Designing a minibinder for a reverse transcriptase-like protein

This site on a reverse transcriptase-like protein from Burkholderiales poses two chemical problems at once. An exposed strand edge offers backbone groups that need hydrogen-bond partners, while the surface beside it, running onto neighbouring helices, mixes aromatic and aliphatic side chains with polar and charged ones. A binder has to make up for the water it displaces from both.

The target sequence is: MPHPQWRTLCTKKEWRAAAKRVGHANPEASALDSALFEIMQSQADQQGLSLTALFDQRALEAERLRHLRSQKQELSLQIYRAKQAHKLARPGQWNVWFDGSAKPNPGACRCGALLRSPQGQEWHYSVSLRNGSSSDAEYQALIAALELALQHGARVLYVFGDSRVILDDVQASIAEASAVLSNWREQALALVAQFETVHWCWIPRALNGAADQLASGN

The starting minibinder is: MLTEAERARRTLMSLIRRFMEEAKAEGKPYTVENSLEVQQPDGSRERFTLDFNINPDGTAEAR

Predicted structure:
Amino acid sequence: MPHPQWRTLCTKKEWRAAAKRVGHANPEASALDSALFEIMQSQADQQGLSLTALFDQRALEAERLRHLRSQKQELSLQIYRAKQAHKLARPGQWNVWFDGSAKPNPGACRCGALLRSPQGQEWHYSVSLRNGSSSDAEYQALIAALELALQHGARVLYVFGDSRVILDDVQASIAEASAVLSNWREQALALVAQFETVHWCWIPRALNGAADQLASGN
Amino acid sequence: MLTEAERARRTLMSLIRRFMEEAKAEGKPYTVENSLEVQQPDGSRERFTLDFNINPDGTAEAR
Repeated sequence: MPHPQWRTLCTKKEWRAAAKRVGHANPEASALDSALFEIMQSQADQQGLSLTALFDQRALEAERLRHLRSQKQELSLQIYRAKQAHKLARPGQWNVWFDGSAKPNPGACRCGALLRSPQGQEWHYSVSLRNGSSSDAEYQALIAALELALQHGARVLYVFGDSRVILDDVQASIAEASAVLSNWREQALALVAQFETVHWCWIPRALNGAADQLASGN
Repeated sequence: MLTEAERARRTLMSLIRRFMEEAKAEGKPYTVENSLEVQQPDGSRERFTLDFNINPDGTAEAR
């Protein structure tokens, strides 16, 4: 076989036929290679192709099949991630997801919130702001999520986010809270006080994709 | 009783007023582009947008 890559384009039947032609239980690689070459040359002849043309066709088809498998795997992963995010949601409850970003940081800020009612109605909120830090954008996203939930009559709310910094800060004692974020924290707590109960739920970024997309500027 | 459109505008205005209060408190302007998409359980969707320039004195001008 003139090109080593052609060996990977031969079928198991073709390899078995090469082994039968050599007639050994453990044949040498060069003998297998020569037998395989003869089998593939005969097959090319039957198709009216040069050996190069035969393997060019197989390489193109292999490339096409790899692409299709990659697309199928990507879609399957997207469906799996969506199902896992739904499992974290509290059915029959008010749920809100939030995220914010600044790109560059500091820079242009964008905030996203997704509110879901106990009945499955959804509100997808996004806002573009001027400059700030990523922490500013994340706190503003939390404040928007709380306001959105209050405007729709939520009394018990489950709040989901992927920022440890913000979720820890909003739950911290005054002694442990960030001084730099204190104005945001005060606004968030004023909104929280209007609920009967707020449940804080940290989730991995991979499971916060809907809020991240709303916060990504699209 | 409010329609979905009236409720959406009320929600967007409530958020705008919050930015107006922040602009005044900090003495800095905001450009606010905000949108709300309402999705029903049957999958139907409707999108509402309300954009403002907010001045450092807390006043706002529609865009």

All structures and binding effects here are computed, and none is measured.

The binder lays its first strand along the target's edge, with E33, S35, E37 and Q39 pairing through the backbone with target S128, S126, H124 and E122. Its first helix covers the adjoining surface, where binder L15 rests against target Y125, A144 and E147, and binder R18 forms a salt bridge with E147. Each trial makes swaps in the template, meaning the best design so far, and is compared with it. Swapped positions always belong to the binder.

Trial 1 swaps R to K at position 10 and R to Y at position 18, and is predicted to be severely damaging. In the template, helix residue R10 only grazes target Q151, but R18 lies across target I143 and L191 while pairing with E147. The variant cannot be placed reliably on the target. Tyrosine has no positive charge, so the loss of the salt bridge is the likelier cause.

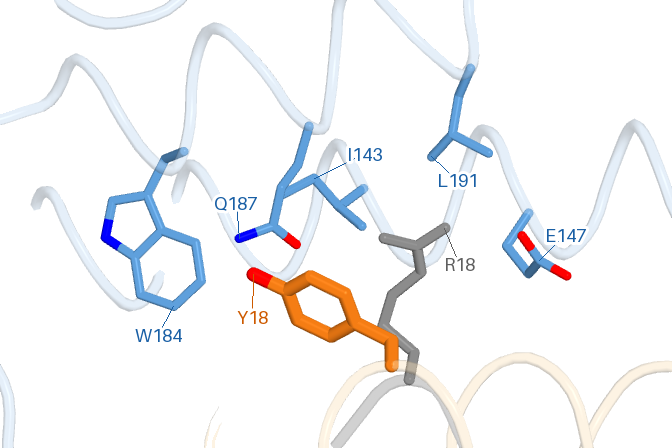
R to Y at position 18, laid onto the template's pose, with the old side chain gray, the new one orange, and target residues including I143, E147 and L191 blue. Throughout, dashed lines are the polar contacts of just the one model drawn; a bond that most other predictions lack is treated as absent in the text.

Trial 2, E to A at position 4 with E to D at position 37, is predicted to be tolerated, with no real change. Alanine gives up only a faint touch between the helix and target Q121 and W123. On the strand, aspartate keeps the backbone bond to target H124, which needs no side-chain atoms. Binder S35 loses its side-chain bond to target S126 at no evident cost. Without a gain, the template stays.

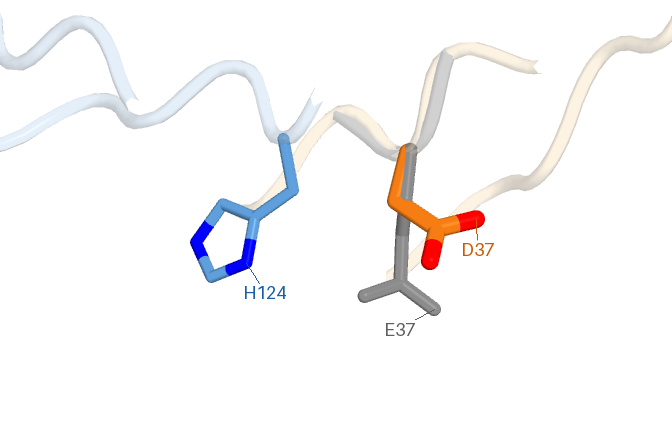
E to D at position 37, beside target H124.

In trial 3, R to L at position 18 and L to Q at position 36 are together predicted to be highly damaging. No dependable complex emerges, so I can only reason from the old contacts. Leucine cannot replace the charge that R18 offers target E147, and glutamine puts a polar amide where L36 lay against the rings of target W123 and Y125. Either could be responsible.

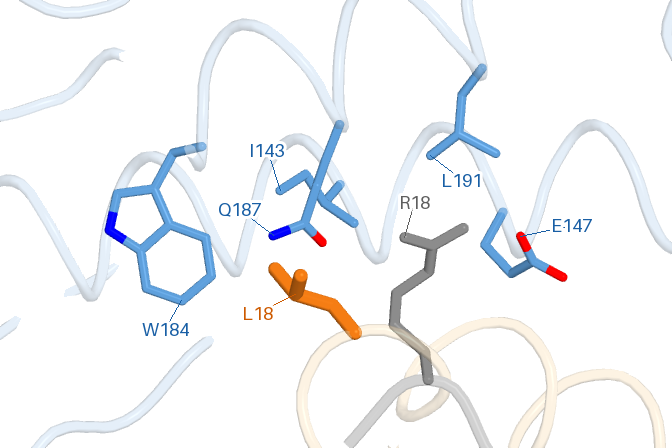
R to L at position 18, laid onto the template's pose near target I143, E147 and L191.

Trial 4 brings E to M at position 26 and P to N at position 41, with a neutral predicted effect. Helix residue E26 has no lasting partner, and methionine only brushes target N183. In the loop, proline's packing against target G120 and Q121 gives way to a glancing contact. Helix contacts appear elsewhere, including binder T11 with target L148, and may compensate. Neither swap is kept.

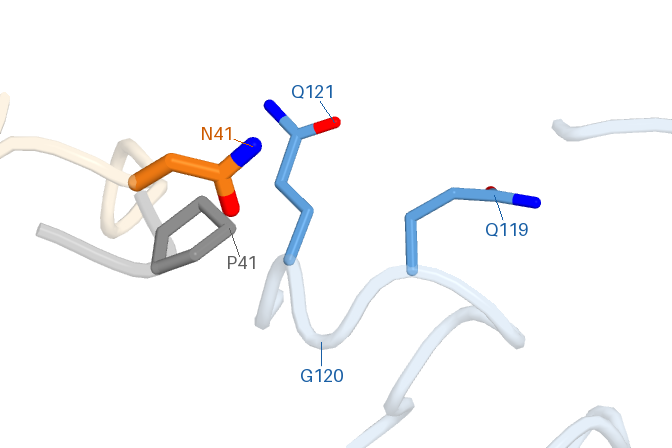
P to N at position 41, with target Q119, G120 and Q121.

Trial 5 combines S to A at position 35 with L to F at position 36, and is predicted to be damaging. Alanine retains the backbone pairing with target S126 but lacks the hydroxyl that also bonded to it. Phenylalanine stays on target W123 while trading Y125 for L148, and binder S14 loses its bond to target Q151 as other helix contacts form. The ring may shift how the helix sits, though the two swaps cannot be separated.

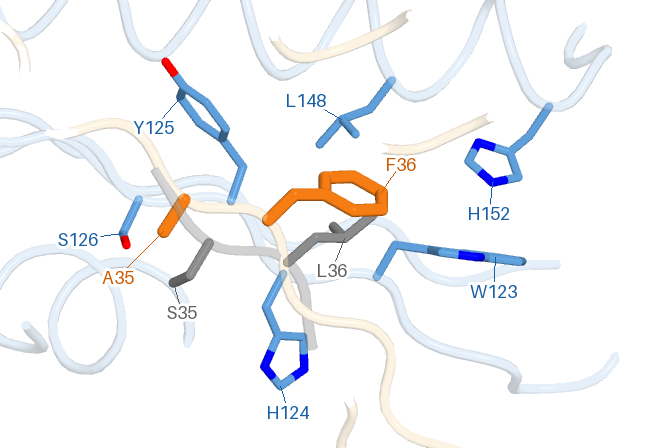
L to F at position 36 and S to A at position 35, among target W123, Y125, S126 and L148.

For trial 6, N to L at position 34 and V to L at position 38, the predicted effect is damaging. L34 covers target Y125 and V127 as asparagine did, while L38 keeps target W123 but leaves Q121. Binder L12 also comes away from target Y125. The added hydrocarbon reaches no new partner, and perhaps disturbs the fit of strand and helix around that tyrosine.

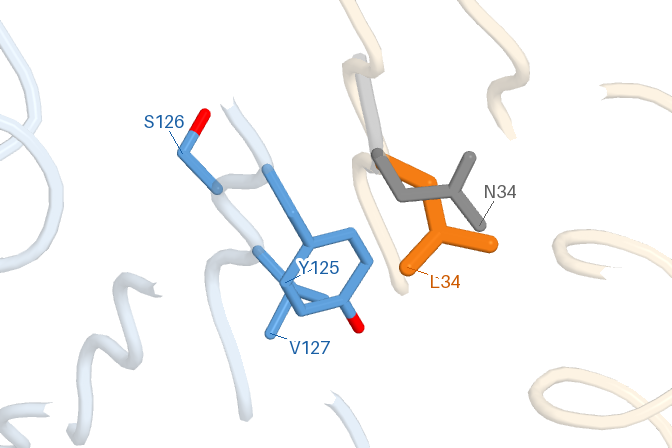
N to L at position 34, next to target Y125, S126 and V127.

Trial 7 pairs N to V at position 34 with S to M at position 35, a combination predicted to be damaging. Valine still meets target Y125 and V127, and methionine keeps only the backbone bond to target S126. Binder L12 again parts from target Y125. Since the serine's side-chain bond vanished harmlessly in trial 2, I suspect position 34, although methionine may contribute.

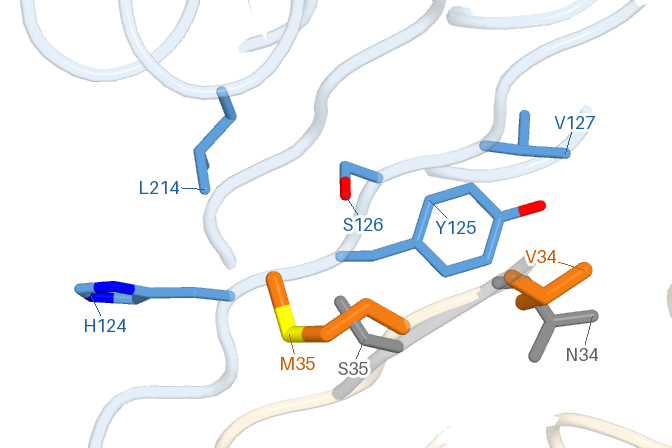
N to V at position 34 and S to M at position 35, along target H124 to V127.

Trial 8 makes two helix swaps, S to R at position 14 and R to I at position 18, and is predicted to be severely damaging. The template's S14 hydrogen-bonds to target E147 and Q151, so both swaps alter partners of the same glutamate. The variant has no trustworthy placement. Apparently an arginine one turn along the helix does not stand in for R18.

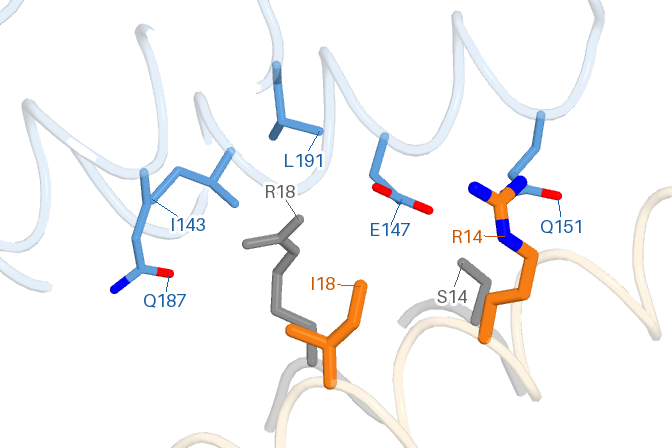
R to I at position 18 and S to R at position 14, laid onto the template's pose near target I143, E147 and Q151.

Trial 9, A to R at position 25 with E to I at position 37, is predicted to be advantageous. Isoleucine preserves the backbone bond to target H124 and adds packing against that histidine, and its branched side chain generally suits a strand. Position 25, on the helix, has no persistent target contact before or after. Binder Q39 and Q40 gain hydrogen bonds to target E122 and Q121, while the side chains of binder S14 and S35 lose theirs to E147 and S126. The contacts point to isoleucine, but its effect is not isolated. Both swaps enter the template.

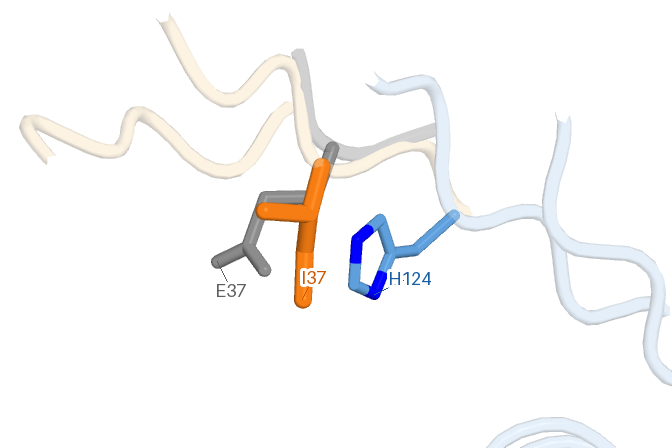
E to I at position 37, beside target H124.

In trial 10, E to R at position 26 and E to D at position 33 are predicted to be tolerated, without gain. In this template, E26 and E33 form salt bridges with target R130 and R110. Both disappear, while D33 maintains the backbone pairing with target S128. Those bridges may be worth little in water, or be offset by recovered contacts such as binder S14 with target E147. The template is unchanged.

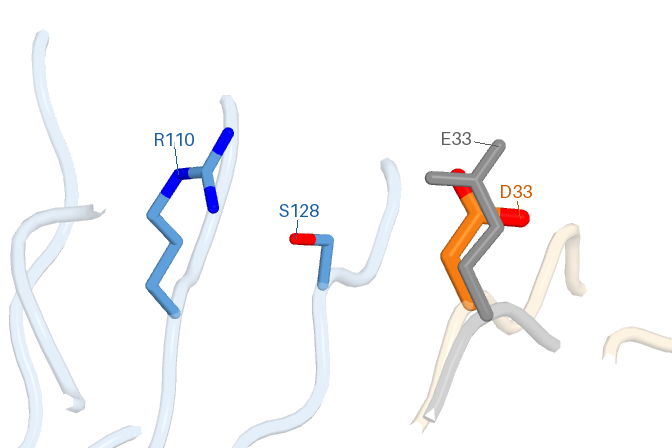
E to D at position 33, with target R110 and S128.

Trial 11 introduces L to Y at position 15 and L to W at position 36, with a predicted effect that is strongly damaging. L15 sits among target Y125, E147, L148 and Q151, and L36 approaches Y125 from the strand. The variant finds no convincing binding arrangement, plausibly because two large rings overfill a space that suits leucines.

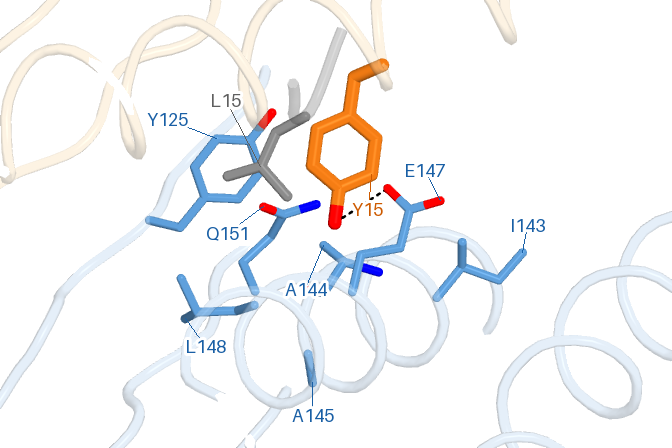
L to Y at position 15, surrounded by target Y125, A144, E147, L148 and Q151.

Trial 12 swaps F to Y at position 19 and Y to Q at position 30, and is predicted to be advantageous. On the helix, Y19 keeps phenylalanine's contacts with target V127 and L129 and adds a hydrogen bond to target Y125. On the strand, Q30 stays against target R130, also reaches L129, and bonds to the R130 backbone. Binder S14 regains its bond to target E147 but loses that to Q151. Each swap adds a polar interaction while preserving its packing, so either may explain the gain. Both are carried forward.

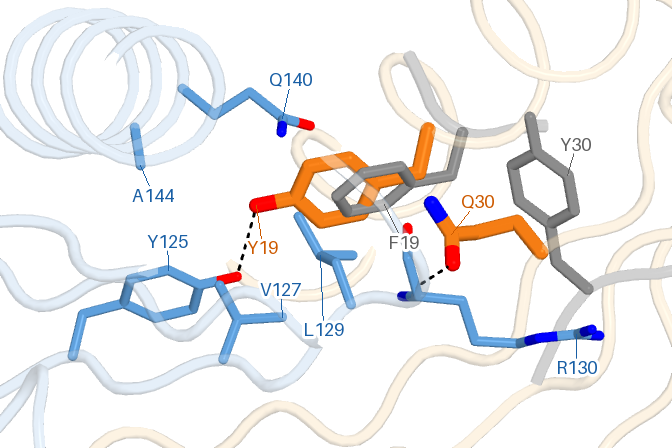
F to Y at position 19 and Y to Q at position 30, with target Y125, V127, L129 and R130.

Trial 13 applies E to R at position 26 and E to D at position 33 to the new template, and the prediction is essentially unchanged. Here E26 has no regular partner, and arginine merely skims target N131 and W184. D33 holds the same backbone bond to target S128 as glutamate, so side-chain length seems unimportant there. Neither swap is adopted.

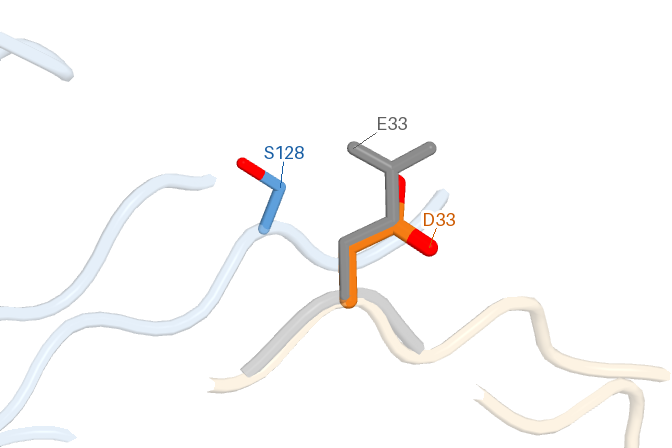
E to D at position 33, opposite target S128.

Trial 14, S to V at position 35 with R to V at position 45, is predicted to be tolerated but no better. S35 now bonds to target S126 only through its backbone, which valine does too. Position 45, on the second strand, exchanges a marginal contact with target H124 for one with L75. The template stands.

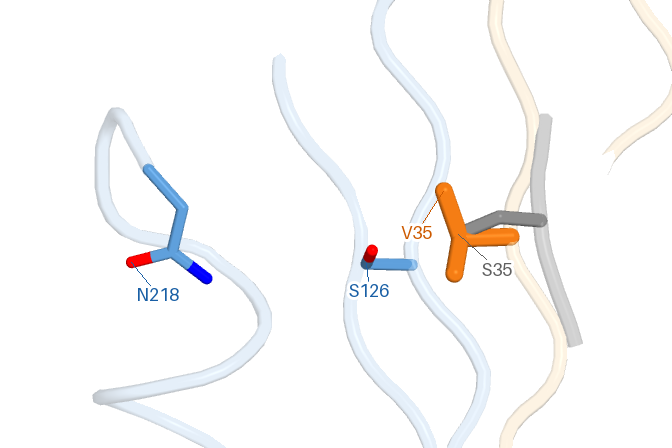
S to V at position 35, near target S126 and N218.

In trial 15, T to Y at position 11 and L to Y at position 36 are predicted to be neutral overall. Where T11 met target Q151 and H152, Y11 lies against Y125, E147 and L148 and bonds to the A144 backbone. Y36 keeps target W123, leaves Y125 for L148 and H152, and hydrogen-bonds to that histidine. However, binder S14 and L15 lose their packing against target E147. Gains and losses appear to cancel, and the swaps are not retained.

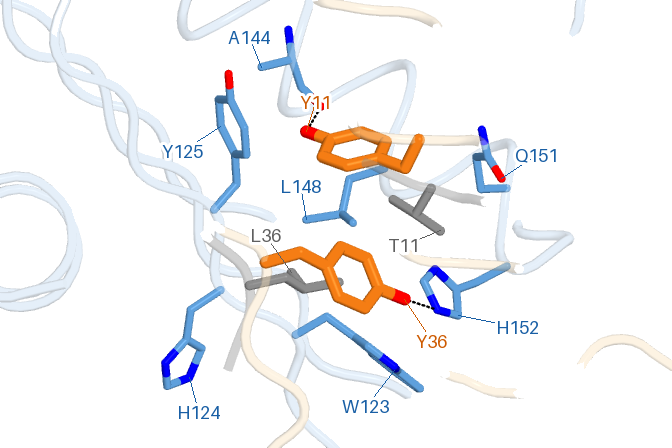
T to Y at position 11 and L to Y at position 36, among target W123, Y125, A144, L148 and H152.

Trial 16 takes E to R at position 33 and L to I at position 36, and is predicted to be tolerated, leaving the template as it is. The backbone bond to target S128 survives the charge reversal, and isoleucine, the same size as leucine, contacts the same target rings, W123 and Y125.

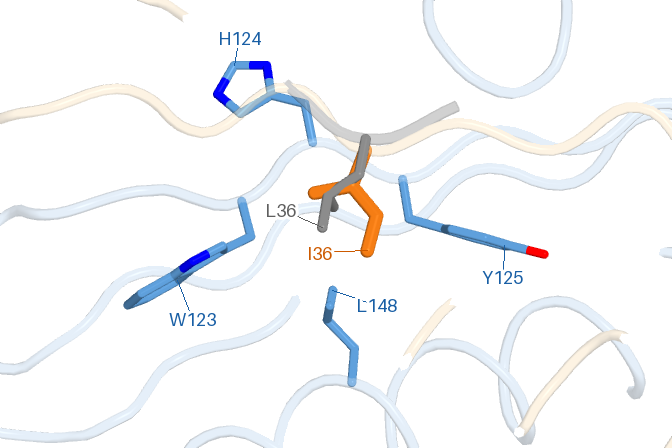
L to I at position 36, with target W123, Y125 and L148.

Trial 17 joins N to H at position 34 with L to W at position 36, and is predicted to be severely damaging. Histidine remains against target Y125 and V127 but lacks the hydrogen bond to Y125 that N34 makes in this template. Tryptophan keeps target W123 and moves from Y125 to L148 and H152. Tyrosine made a similar move harmlessly in trial 15, so the move alone is no explanation. Tryptophan's greater bulk, the missing asparagine bond, or both may be the cause.

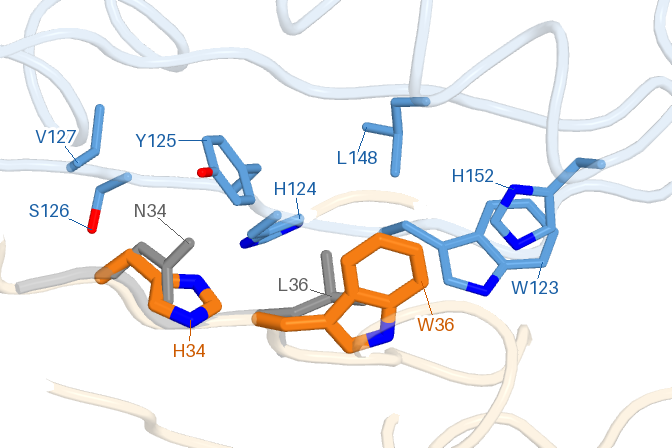
L to W at position 36 and N to H at position 34, among target W123, Y125, V127, L148 and H152.

The best design overall comes from trial 12 and is predicted to bind far better than the start, with a confidently modelled interface. It carries F to Y at position 19, A to R at position 25, Y to Q at position 30 and E to I at position 37. In its model, R25 reaches target N183, while I37 shows only its backbone bond to target H124, a further reason to leave the credit for trial 9 open.

Its sequence is: MLTEAERARRTLMSLIRRYMEEAKREGKPQTVENSLIVQQPDGSRERFTLDFNINPDGTAEAR

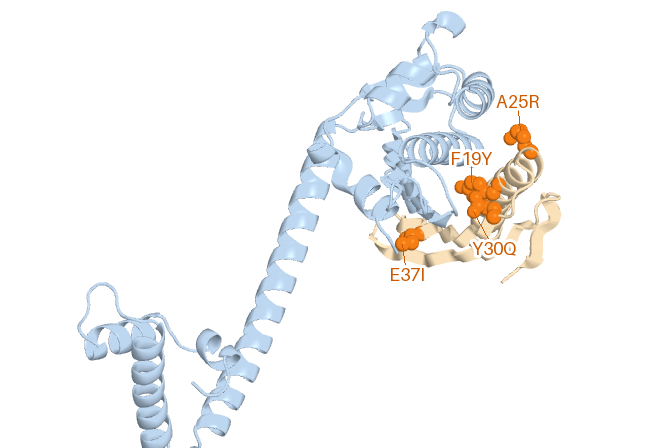
The whole final complex, with the target pale blue, the binder pale orange and the side chains that differ from the start as orange spheres.

The predictions favor a binder that pairs a strand with the target's edge from E122 to S128 and sets a helix beside it. Backbone-paired positions allow some freedom: binder position 33 accepts either charge, 35 accepts valine, and 37 accepts aspartate, though isoleucine there belongs to an advantageous pair. Tyrosine at 19 and glutamine at 30 are favored together, combining packing with hydrogen bonds to target Y125 and the R130 backbone.

The side chains facing target W123, Y125 and E147 look more demanding, although all the evidence comes from paired swaps. The predictions favor arginine at binder position 18 for its reach and charge, leucine at 15, asparagine at 34, and leucine or isoleucine at 36, where tyrosine is also tolerated alongside tyrosine at 11. They argue against removing the charge at 18, replacing the small amide at 34 with a hydrocarbon or a ring, and crowding the interface with tyrosine at 15 or tryptophan at 36.